# Varying a minibinder against an ABC-type polar-amino-acid transporter

The target came from an ABC-type polar-amino-acid transporter: MTRRNGEAVVRVENLHKSFGALEVLRGIDMEVHKGEVVVIFGRSGSGKSTLLRCVNFLEDPTSGLIEVAGVRLEGGHRTKGKREQVRQIRIKAGMVFQQFNLFPNMTVIGNVMEGPLTVKGIPEHDARANALELLAKVGLSDKADEYPIRLSGGQQQRVAIARALAMEPDVMLFDEPTSALDPELIGEVLTVMKSLATDLHMTMIVVTHEMGFAREVANRMVFFHEGVILEQGTPDEMINHTKYPETKKFFEAVL

The starting design was an 82-residue minibinder: SREAEHRELFEQIMGLSDQIFALIAELARRGEPEAARIRKVQEPFLAQGHDLKAQGPPAISQLYSLKFHLLQVRDAFQYKLQ

Predicted complex (target, then binder):
């Protein structure tokens, strides 16, 4: 009798990515299940962000398989004839970037509504109602009519989270969401991310070095080293009982 | 980030913007009732790509963020036209 842990939302099989002669991903195998919070960490250049960008086809993998919420695609093949599957993956996998890139000439609520209106064709009154609810969830109800210039970096990142959530993704991808923030603003963004994990049971893949966040909410931590997954396990296993000297050395430099 | 990666991303963003403008024009030609609203909503978004080019080399993450949003918009408009 075969039993699976929850429904897999993301599957990555033997994934390779090269930029010219430089092979950045060297055969990645990973599954992320519904409601699972996976934290990915490792040195700069180890392939962490490249993996996230391949999951939603922001970058085309050189070879291998990606499946997001039941939509399956192989990398390295011509995307003609696969256009609909790519479109669906990009809707199903939301992404929050290190640089939030809000549209400065739209209000906060306008930024959150834009995707639902334009990409999903949601009627304006429904898009507005949902956007207000999401702004409340990120603690920014009182900023709905403000423009991004009036917001701190932490507030702008919380708007970016609300904007991604407004598309109703099956998985949220976070690419170093706090690395460009002043230290005093990091906590408010992490608090929102924790609430997505604990209150909404969101499936999340988070590239971060915030080990306090990982300890508190991650189901699994994954160490990237030179284009491969070198080690993975629970936060306790990874932080306190690492098996590889490369992982231990990384934590000594970070902690 | 590398200069070549920044240049390639800038070129991709500009190409996506051109494609989206053409798709909006086609939606309007077909009499899509939402074409005027879509253009109004999308014009500031598309202009952001041009503003980033004018401002000098932005962070690579900023370029990827913009590329992702433009890809979603282009995908949606291509879907509407098929």
């Amino acid at each position: 009798m075969t039993r699976r842990n929850g429904e897999a939302v993301v599957r990555v099989e033997n994934l390779h990515k090269s930029f010219g002669a430089l092979e950045v991903l060297r055969g990645i195998d990973m599954e992320v299940h519904k409601g699972e919070v996976v934290v990915i960490f490792g040195r700069s250049g180890s392939g962490k962000s490249t993996l996230l960008r391949c999951v939603n086809f922001l970058e085309d993998p050189t070879s291998g398989l990606i499946e997001v919420a039941g939509v399956r695609l192989e990398g390295g093949h011509r995307t003609k004839g696969k256009r609909e599957q790519v479109r669906q993956i990009r809707i199903k996998a939301g992404m929050v970037f290190q640089q939030f890139n809000l549209f400065p000439n739209m209000t906060v609520i306008g930024n959150v509504m834009e995707g639902p209106l334009t990409v999903k064709g949601i009627p304006e009154h429904d898009a507005r109602a949902n956007a207000l609810e999401l702004l409340a969830k990120v603690g920014l109800s009182d900023k709905a009519d403000e423009y991004p210039i009036r917001l701190s970096g932490g507030q702008q990142q919380r708007v970016a989270i609300a904007r991604a959530l407004a598309m109703e993704p099956d998985v949220m991808l976070f690419d170093e969401p706090t690395s460009a923030l002043d230290p005093e603003l990091i906590g408010e963004v992490l608090t929102v991310m924790k609430s997505l994990a604990t209150d909404l049971h969101m499936t999340m893949i988070v590239v971060t070095h915030e080990m306090g966040f990982a300890r508190e909410v991650a189901n699994r931590m994954v160490f990237f080293h030179e284009g491969v997954i070198l080690e993975q396990g629970t936060p306790d296993e990874m932080i306190n009982h690492t098996k590889y000297p490369e992982t231990k050395k990384f934590f000594e430099a970070v902690l | 980030s590398r200069e070549a990666e920044h240049r390639e991303l800038f070129e991709q963003i500009m190409g996506l913007s051109d494609q989206i403008f053409a798709l909006i024009a086609e939606l309007a030609r077909r009499g899509e009732p939402e074409a005027a609203r879509i253009r109004k909503v999308q014009e500031p978004f598309l202009a952001q790509g041009h503003d980033l080019k004018a401002q000098g080399p932005p962070a690579i993450s900023q370029l990827y963020s913009l590329k992702f949003h433009l890809l979603q918009v282009r995908d949606a408009f291509q879907y509407k036209l098929q």

The binder's third helix lay across target loops bearing Leu58, Glu59 and Phe97, and continued past target Arg87 and Arg90. Its second helix met the target around Phe103, Asn105 and Glu114. Every structure and effect described here was computed, not measured. Each variant was built on the best design so far, called the parent, and compared with it. All changes were made in the binder.

## The flanks and the Leu58–Phe97 patch

The first variant was E8R/F77H. Binder Glu8 had no stable partner, and Phe77 rested on target Thr118. The predicted outcome was a gain in binding, and this variant became the parent. Arg8 lay against target Phe19 and formed a salt bridge with Glu59, while His77 hydrogen-bonded to the backbone of target Thr118. Either new polar contact could have helped.

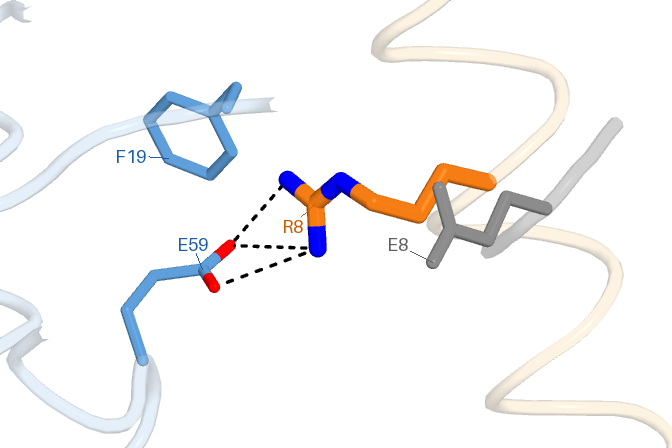
E8R with target Phe19 and Glu59, showing the old side chain in gray, the new one in orange and target residues in blue. Throughout, dashed lines are the polar contacts of just the one model drawn; only those that persist from model to model count as bonds in the text.

Next came K40R/Y64Q/A76G. Binder Lys40 made a backbone hydrogen bond to target Asn105, and Ala76 touched target Val119. Tyr64 sat among target Arg53, Leu58, Glu59 and Phe97, hydrogen-bonding to Glu59. Engineered into the parent, these changes greatly loosened predicted binding. The binder could not be placed reliably, so no contacts explained the result. Losing the aromatic ring, or destabilizing the helix with glycine, were plausible causes.

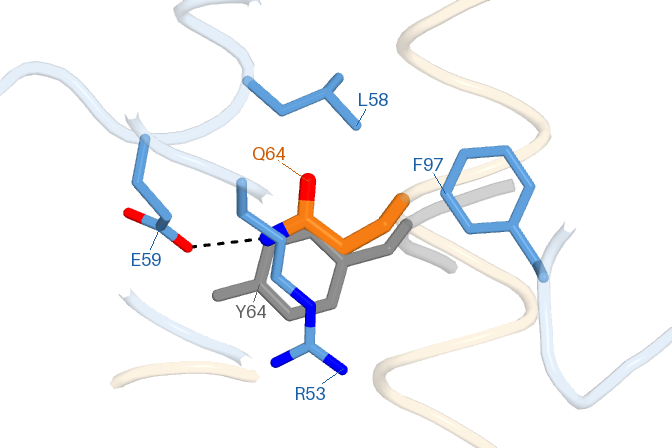
Y64Q with target Arg53, Leu58, Glu59 and Phe97.

## The Asn105 loop and the Thr118 edge

P44G/H77S replaced a proline lying against target Pro104 and Asn105, and the histidine bonded to target Thr118. This binder was predicted to bind more strongly than the parent, and took its place. Gly44 only grazed the target loop and Ser77 had no lasting contact, but binder Lys40 settled against target Asn105 and Met106, and binder Ile38 against target Thr118. Proline disrupts helical hydrogen bonding, so removing it may have let the second helix seat better, though neither change was tested alone.

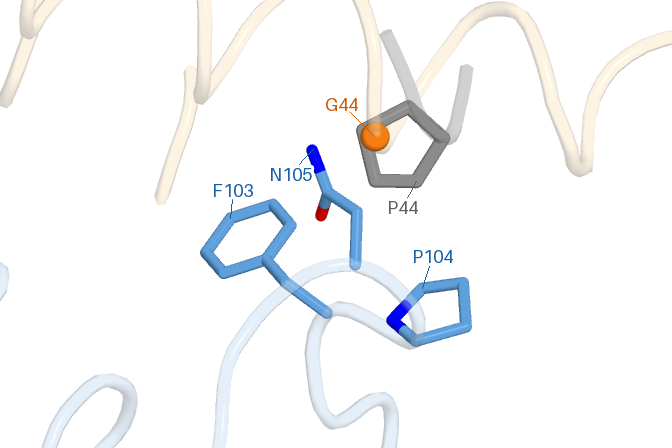
P44G with target Phe103, Pro104 and Asn105.

I38Y/Y79H altered the isoleucine on target Thr118 and a tyrosine resting on target Glu84 and Arg87. The computed outcome was a loss of binding, so the parent stayed. Tyr38 hydrogen-bonded to the Thr118 backbone, and His79 to both Glu84 and Arg87. However, binder Ser61 lost its bonds to the backbone of target Gln98 and Gln99, suggesting that gains at one end of the helix had cost contacts at the other.

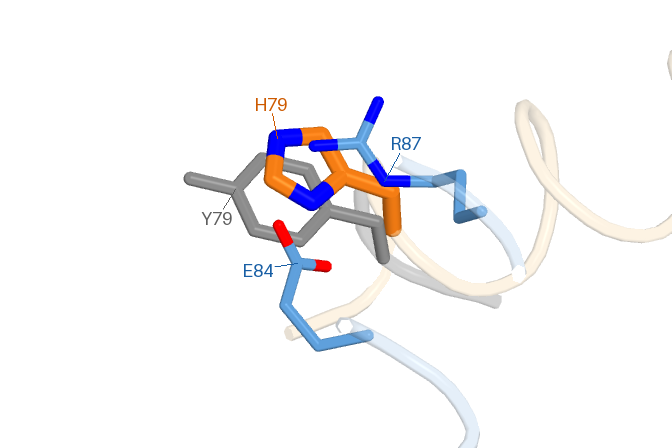
Y79H with target Glu84 and Arg87.

## The third helix, from target Phe97 to Val119

L71I/A76L changed binder Leu71, which leaned on target Arg90, and Ala76, which faced target Val119. In the parent, this pair sharply loosened modelled binding and was not kept. Ile71 still met Arg90, and Leu76 reached target Thr118 as well as Val119. Yet binder Phe68 left target Asn56 and Arg90, and binder Gln72 lost its bond to the Arg90 backbone. Extra bulk at 76, or a β-branched side chain at 71, may have displaced the residues between them.

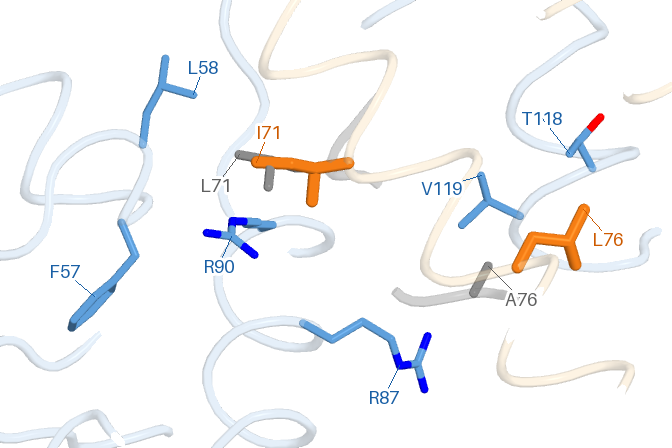
A76L and L71I with target Phe57, Leu58, Arg87, Arg90, Thr118 and Val119.

R8K/F68L replaced the arginine on target Phe19 and Glu59, and a ring nestled among target Asn56, Leu58, Arg90 and Phe97. This binder was expected to bind far more weakly than the parent. Lys8 traded its predecessor's partners for target Leu22, and Leu68 fell short of Asn56. Leucine probably filled the pocket less fully, although the lost salt bridge could also have mattered.

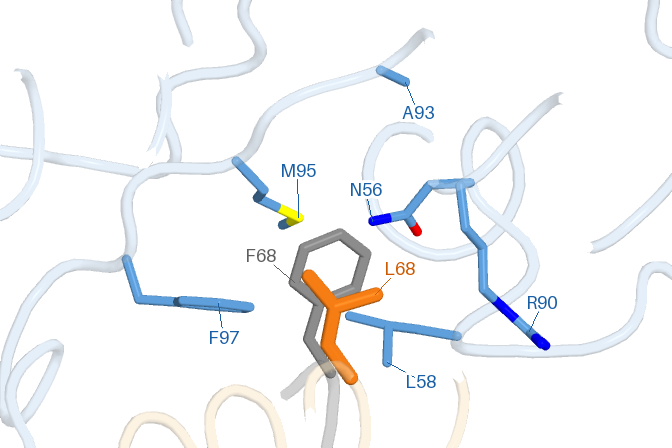
F68L with target Asn56, Leu58, Arg90, Ala93, Met95 and Phe97.

K67M/Q72M/D75N changed three polar residues. Binder Lys67 and Gln72 hydrogen-bonded to the backbones of target Leu58 and Arg90, respectively, and Asp75 formed a salt bridge with that arginine. The predicted outcome was a large loss of binding. Met67 touched target Leu58, Met72 touched target Arg90 and Val119, and Asn75 touched target Arg87, but all three polar links were gone. Packing apparently could not replace them.

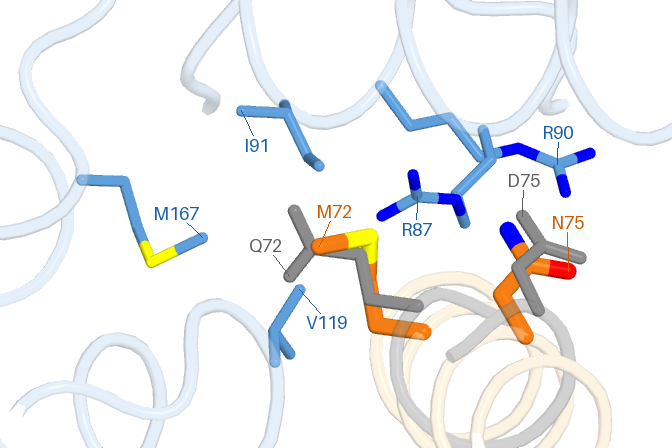
Q72M and D75N with target Arg87, Arg90, Ile91, Val119 and Met167.

S65F/L71F put rings in place of the serine against target Phe97 and the leucine against target Arg90. Built into the parent, they greatly weakened computed binding. Phe65 spread over target Phe97, Asn101, Phe103 and Arg163, and Phe71 added target Leu58, but binder Arg8 lost both its partners. The rings may have wedged the binder out of position, a reminder that more contacts need not mean a better fit.

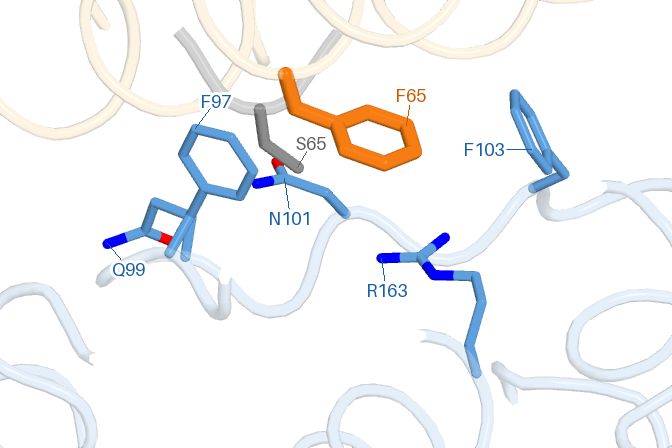
S65F with target Phe97, Gln99, Asn101, Phe103 and Arg163.

K40L/Q72T replaced the lysine on target Asn105 and Met106, and the glutamine bonded to the target Arg90 backbone. This binder was predicted to bind much more weakly than the parent. Leu40 kept only its packing with Asn105, and Thr72 merely brushed target Glu114 and Val119. Threonine was probably too short for the backbone bond, which methionine had lacked the chemistry to make.

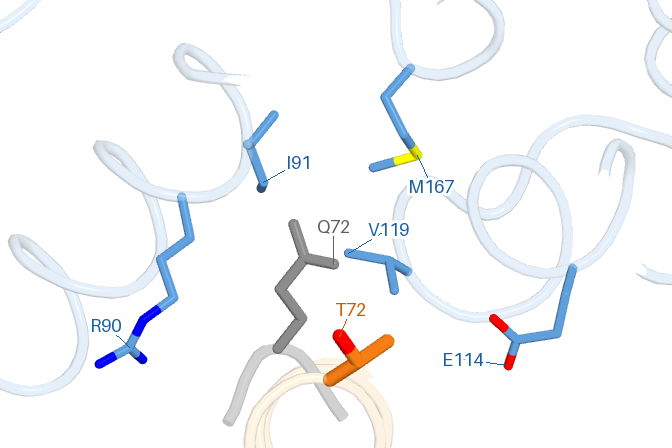
Q72T with target Arg90, Ile91, Glu114, Val119 and Met167.

## Around target Arg90 and Leu58

I38F/L71K/Y79F changed the residues resting on target Thr118, on Arg90, and on Glu84 and Arg87, respectively. The modelled outcome was a loss of binding. Phe38 stayed on Thr118 and Phe79 kept only Arg87, while Lys71 brought a positive charge close to Arg90. Repulsion was a likely contributor, though binder Lys40 also let go of target Asn105.

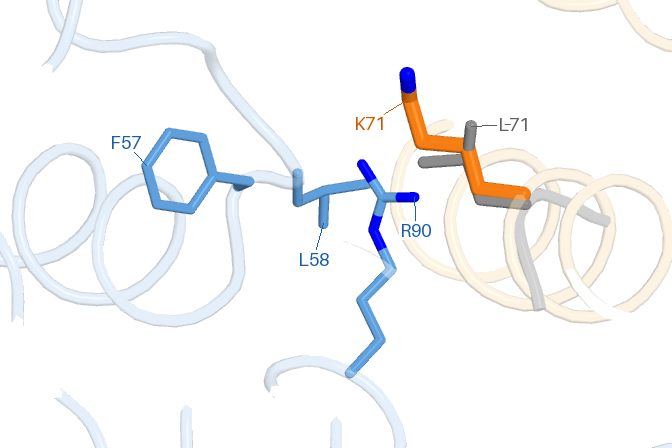
L71K with target Phe57, Leu58 and Arg90.

K67H/Q78F replaced the lysine bonded to the target Leu58 backbone and a glutamine touching target Arg83. Introduced into the parent, these changes preserved predicted binding and were not carried forward. His67 lay on Leu58 without the hydrogen bond, and Phe78 stayed on Arg83. That bond therefore seemed dispensable, pointing to positions 72 and 75 as the likelier sources of the loss with K67M/Q72M/D75N.

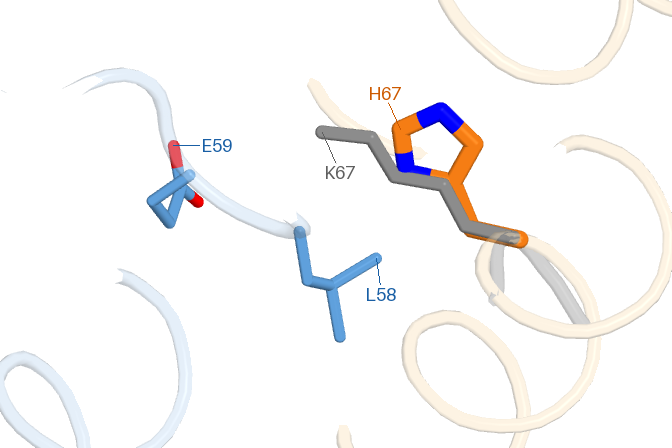
K67H with target Leu58 and Glu59.

E43Q/L71E altered a glutamate that skimmed target Asn105 and the leucine on target Arg90. This binder was expected to bind about as strongly as the parent, which was retained. Gln43 remained peripheral, and Glu71 formed a salt bridge with Arg90, while binder Phe68 lost touch with that arginine. Negative charge seemed to suit position 71 better than positive, but the bridge may only have repaid the lost packing and the cost of shedding water.

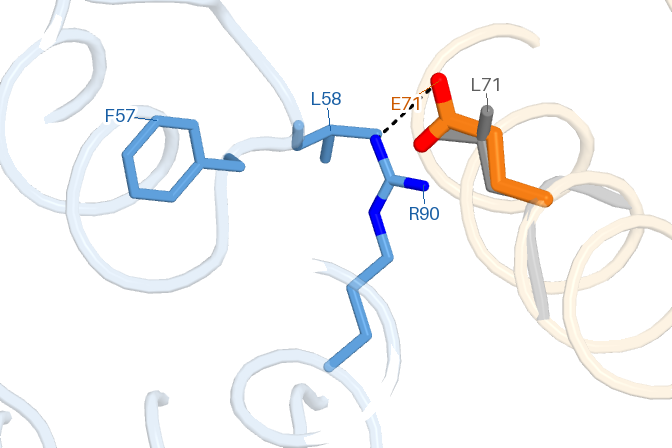
L71E with target Phe57, Leu58 and Arg90.

Y64W/V73E exchanged the tyrosine among target Arg53, Leu58, Glu59 and Phe97, and a valine on target Thr118. The predicted outcome was a large loss of binding. No reliable arrangement of the complex emerged, leaving the cause uncertain. Tryptophan, like glutamine earlier, lacked tyrosine's shape and hydroxyl, and Glu73 may have put a charge where it was poorly solvated.

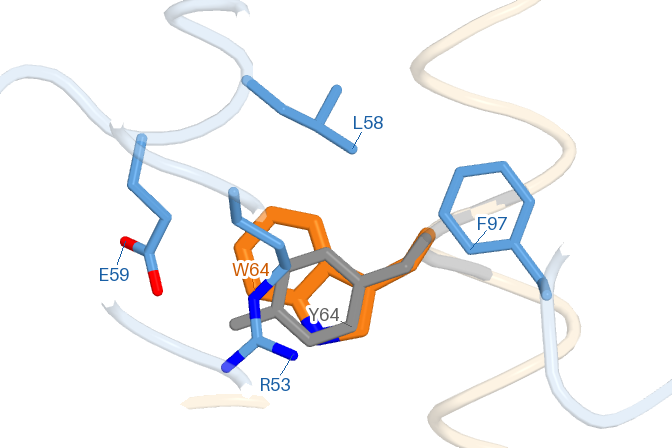
Y64W with target Arg53, Leu58, Glu59 and Phe97.

I38H/L71W changed the aliphatic side chains on target Thr118 and Arg90. Engineered into the parent, the pair greatly loosened modelled binding. His38 kept Thr118, and Trp71 reached target Phe57 and Leu58 as well as Arg90. However, binder Phe68 slipped from target Asn56, and binder Ser61 lost its packing with target Gln99. As with phenylalanine, a ring at 71 may have shifted the helix.

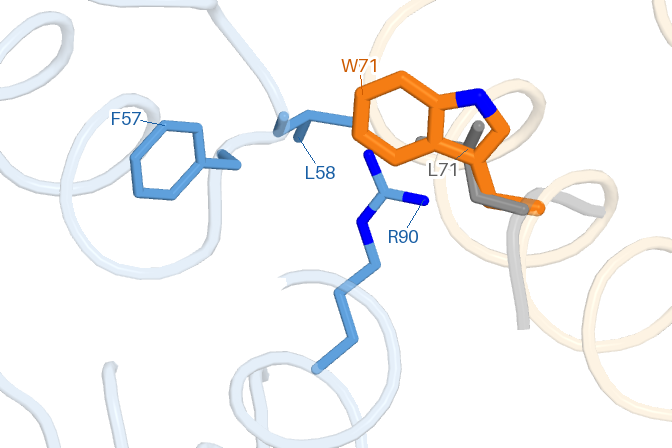
L71W with target Phe57, Leu58 and Arg90.

E5R/K40Q/F68I replaced a glutamate salt-bridged to target Arg53, the lysine on target Asn105 and Met106, and the ring among target Asn56, Leu58, Arg90 and Phe97. This binder was predicted to bind far more weakly than the parent. Arg5 touched target Phe19 but sat near the like-charged Arg53, Gln40 scarcely met Asn105, and binder Ser61 lost its contacts. Ile68 missed Asn56 just as leucine had, again suggesting that the pocket preferred a ring.

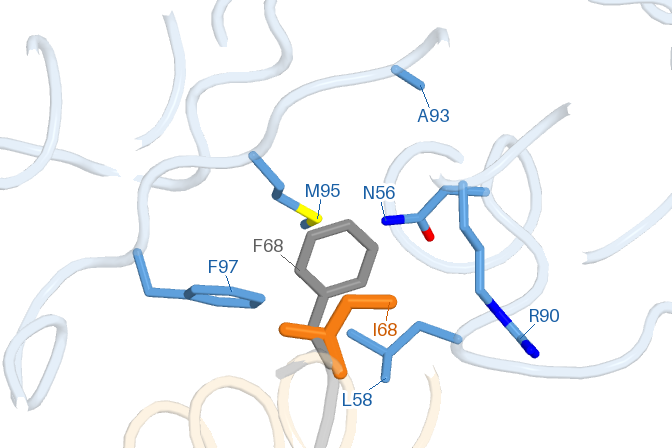
F68I with target Asn56, Leu58, Arg90, Ala93, Met95 and Phe97.

## The rim of the site

I38Y/S77H/Y79H was built on the parent that had stood since P44G/H77S. There, Ile38 touched target Thr118, Ser77 had no regular partner, and Tyr79 lay on target Glu84 and Arg87. The computed outcome was a gain in binding, making this the new parent. Tyr38 rested on Thr118, His77 grazed it, and His79 kept Arg87. Binder Arg37 gained a salt bridge to target Glu114 and a hydrogen bond to Thr118.

Only S77H separated this variant from I38Y/Y79H, so His77 made the difference in this background. Its faint contact did not explain why, and its effect may have been indirect.

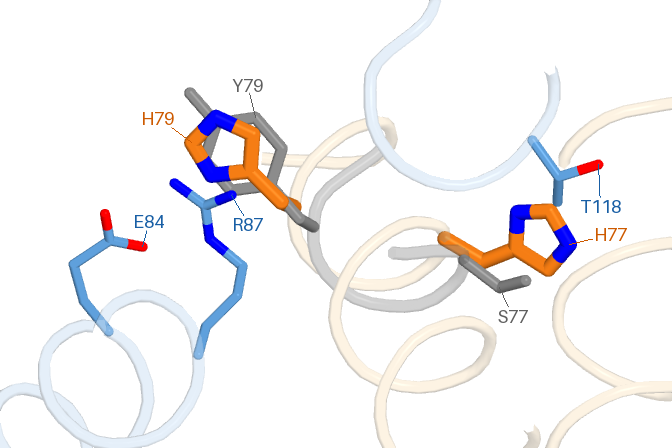
Y79H and S77H with target Glu84, Arg87 and Thr118.

R8E/P58S replaced the arginine on target Phe19 and Glu59, and a loop proline that brushed target Gln99. Added to the parent, these changes left predicted binding about the same and were not kept. Glu8 found no stable partner, while Ser58 made a backbone hydrogen bond to Gln99. Either Arg8 contributed little here, or Ser58 made up for it.

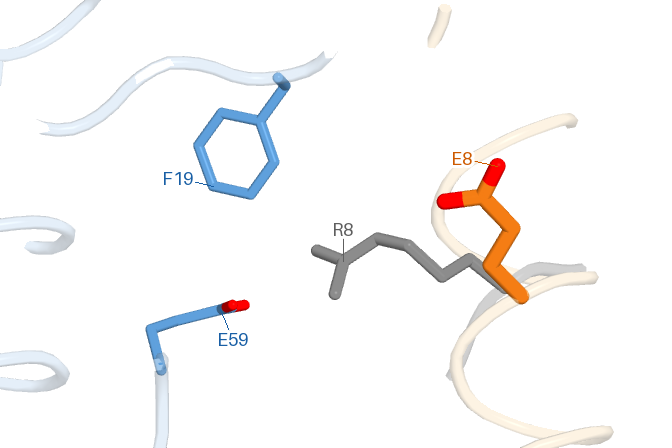
R8E with target Phe19 and Glu59.

## The whole interface

The best design carried E8R/I38Y/P44G/F77H/Y79H and was predicted to bind far more strongly than the start, with a confidently modelled interface: SREAEHRRLFEQIMGLSDQIFALIAELARRGEPEAARYRKVQEGFLAQGHDLKAQGPPAISQLYSLKFHLLQVRDAHQHKLQ

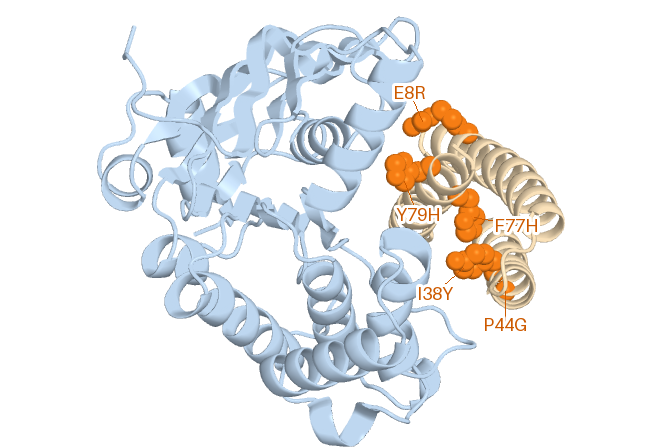
The final complex, with the target in pale blue, the binder in pale orange and side chains that differ from the start as orange spheres.

The predictions favored keeping the core of the binder's third helix, although changes came in groups and individual roles were inferred. That meant tyrosine at 64 to bond with target Glu59, phenylalanine at 68 to fill the pocket beside target Asn56, and glutamine at 72 and aspartate at 75 to engage the backbone and charge of target Arg90. They favored small residues at 65 and 76, leucine or glutamate at 71, and keeping Ser61 bonded to the target backbone.

Predicted gains came at the rim, in variants that removed binder Pro44 or placed histidine at 77, including alongside Tyr38 and His79. Positions 67 and 78 tolerated change. The predictions disfavored variants with aliphatic replacements at 68, added bulk at 65, 71 or 76, or new positive charges beside target Arg53 and Arg90.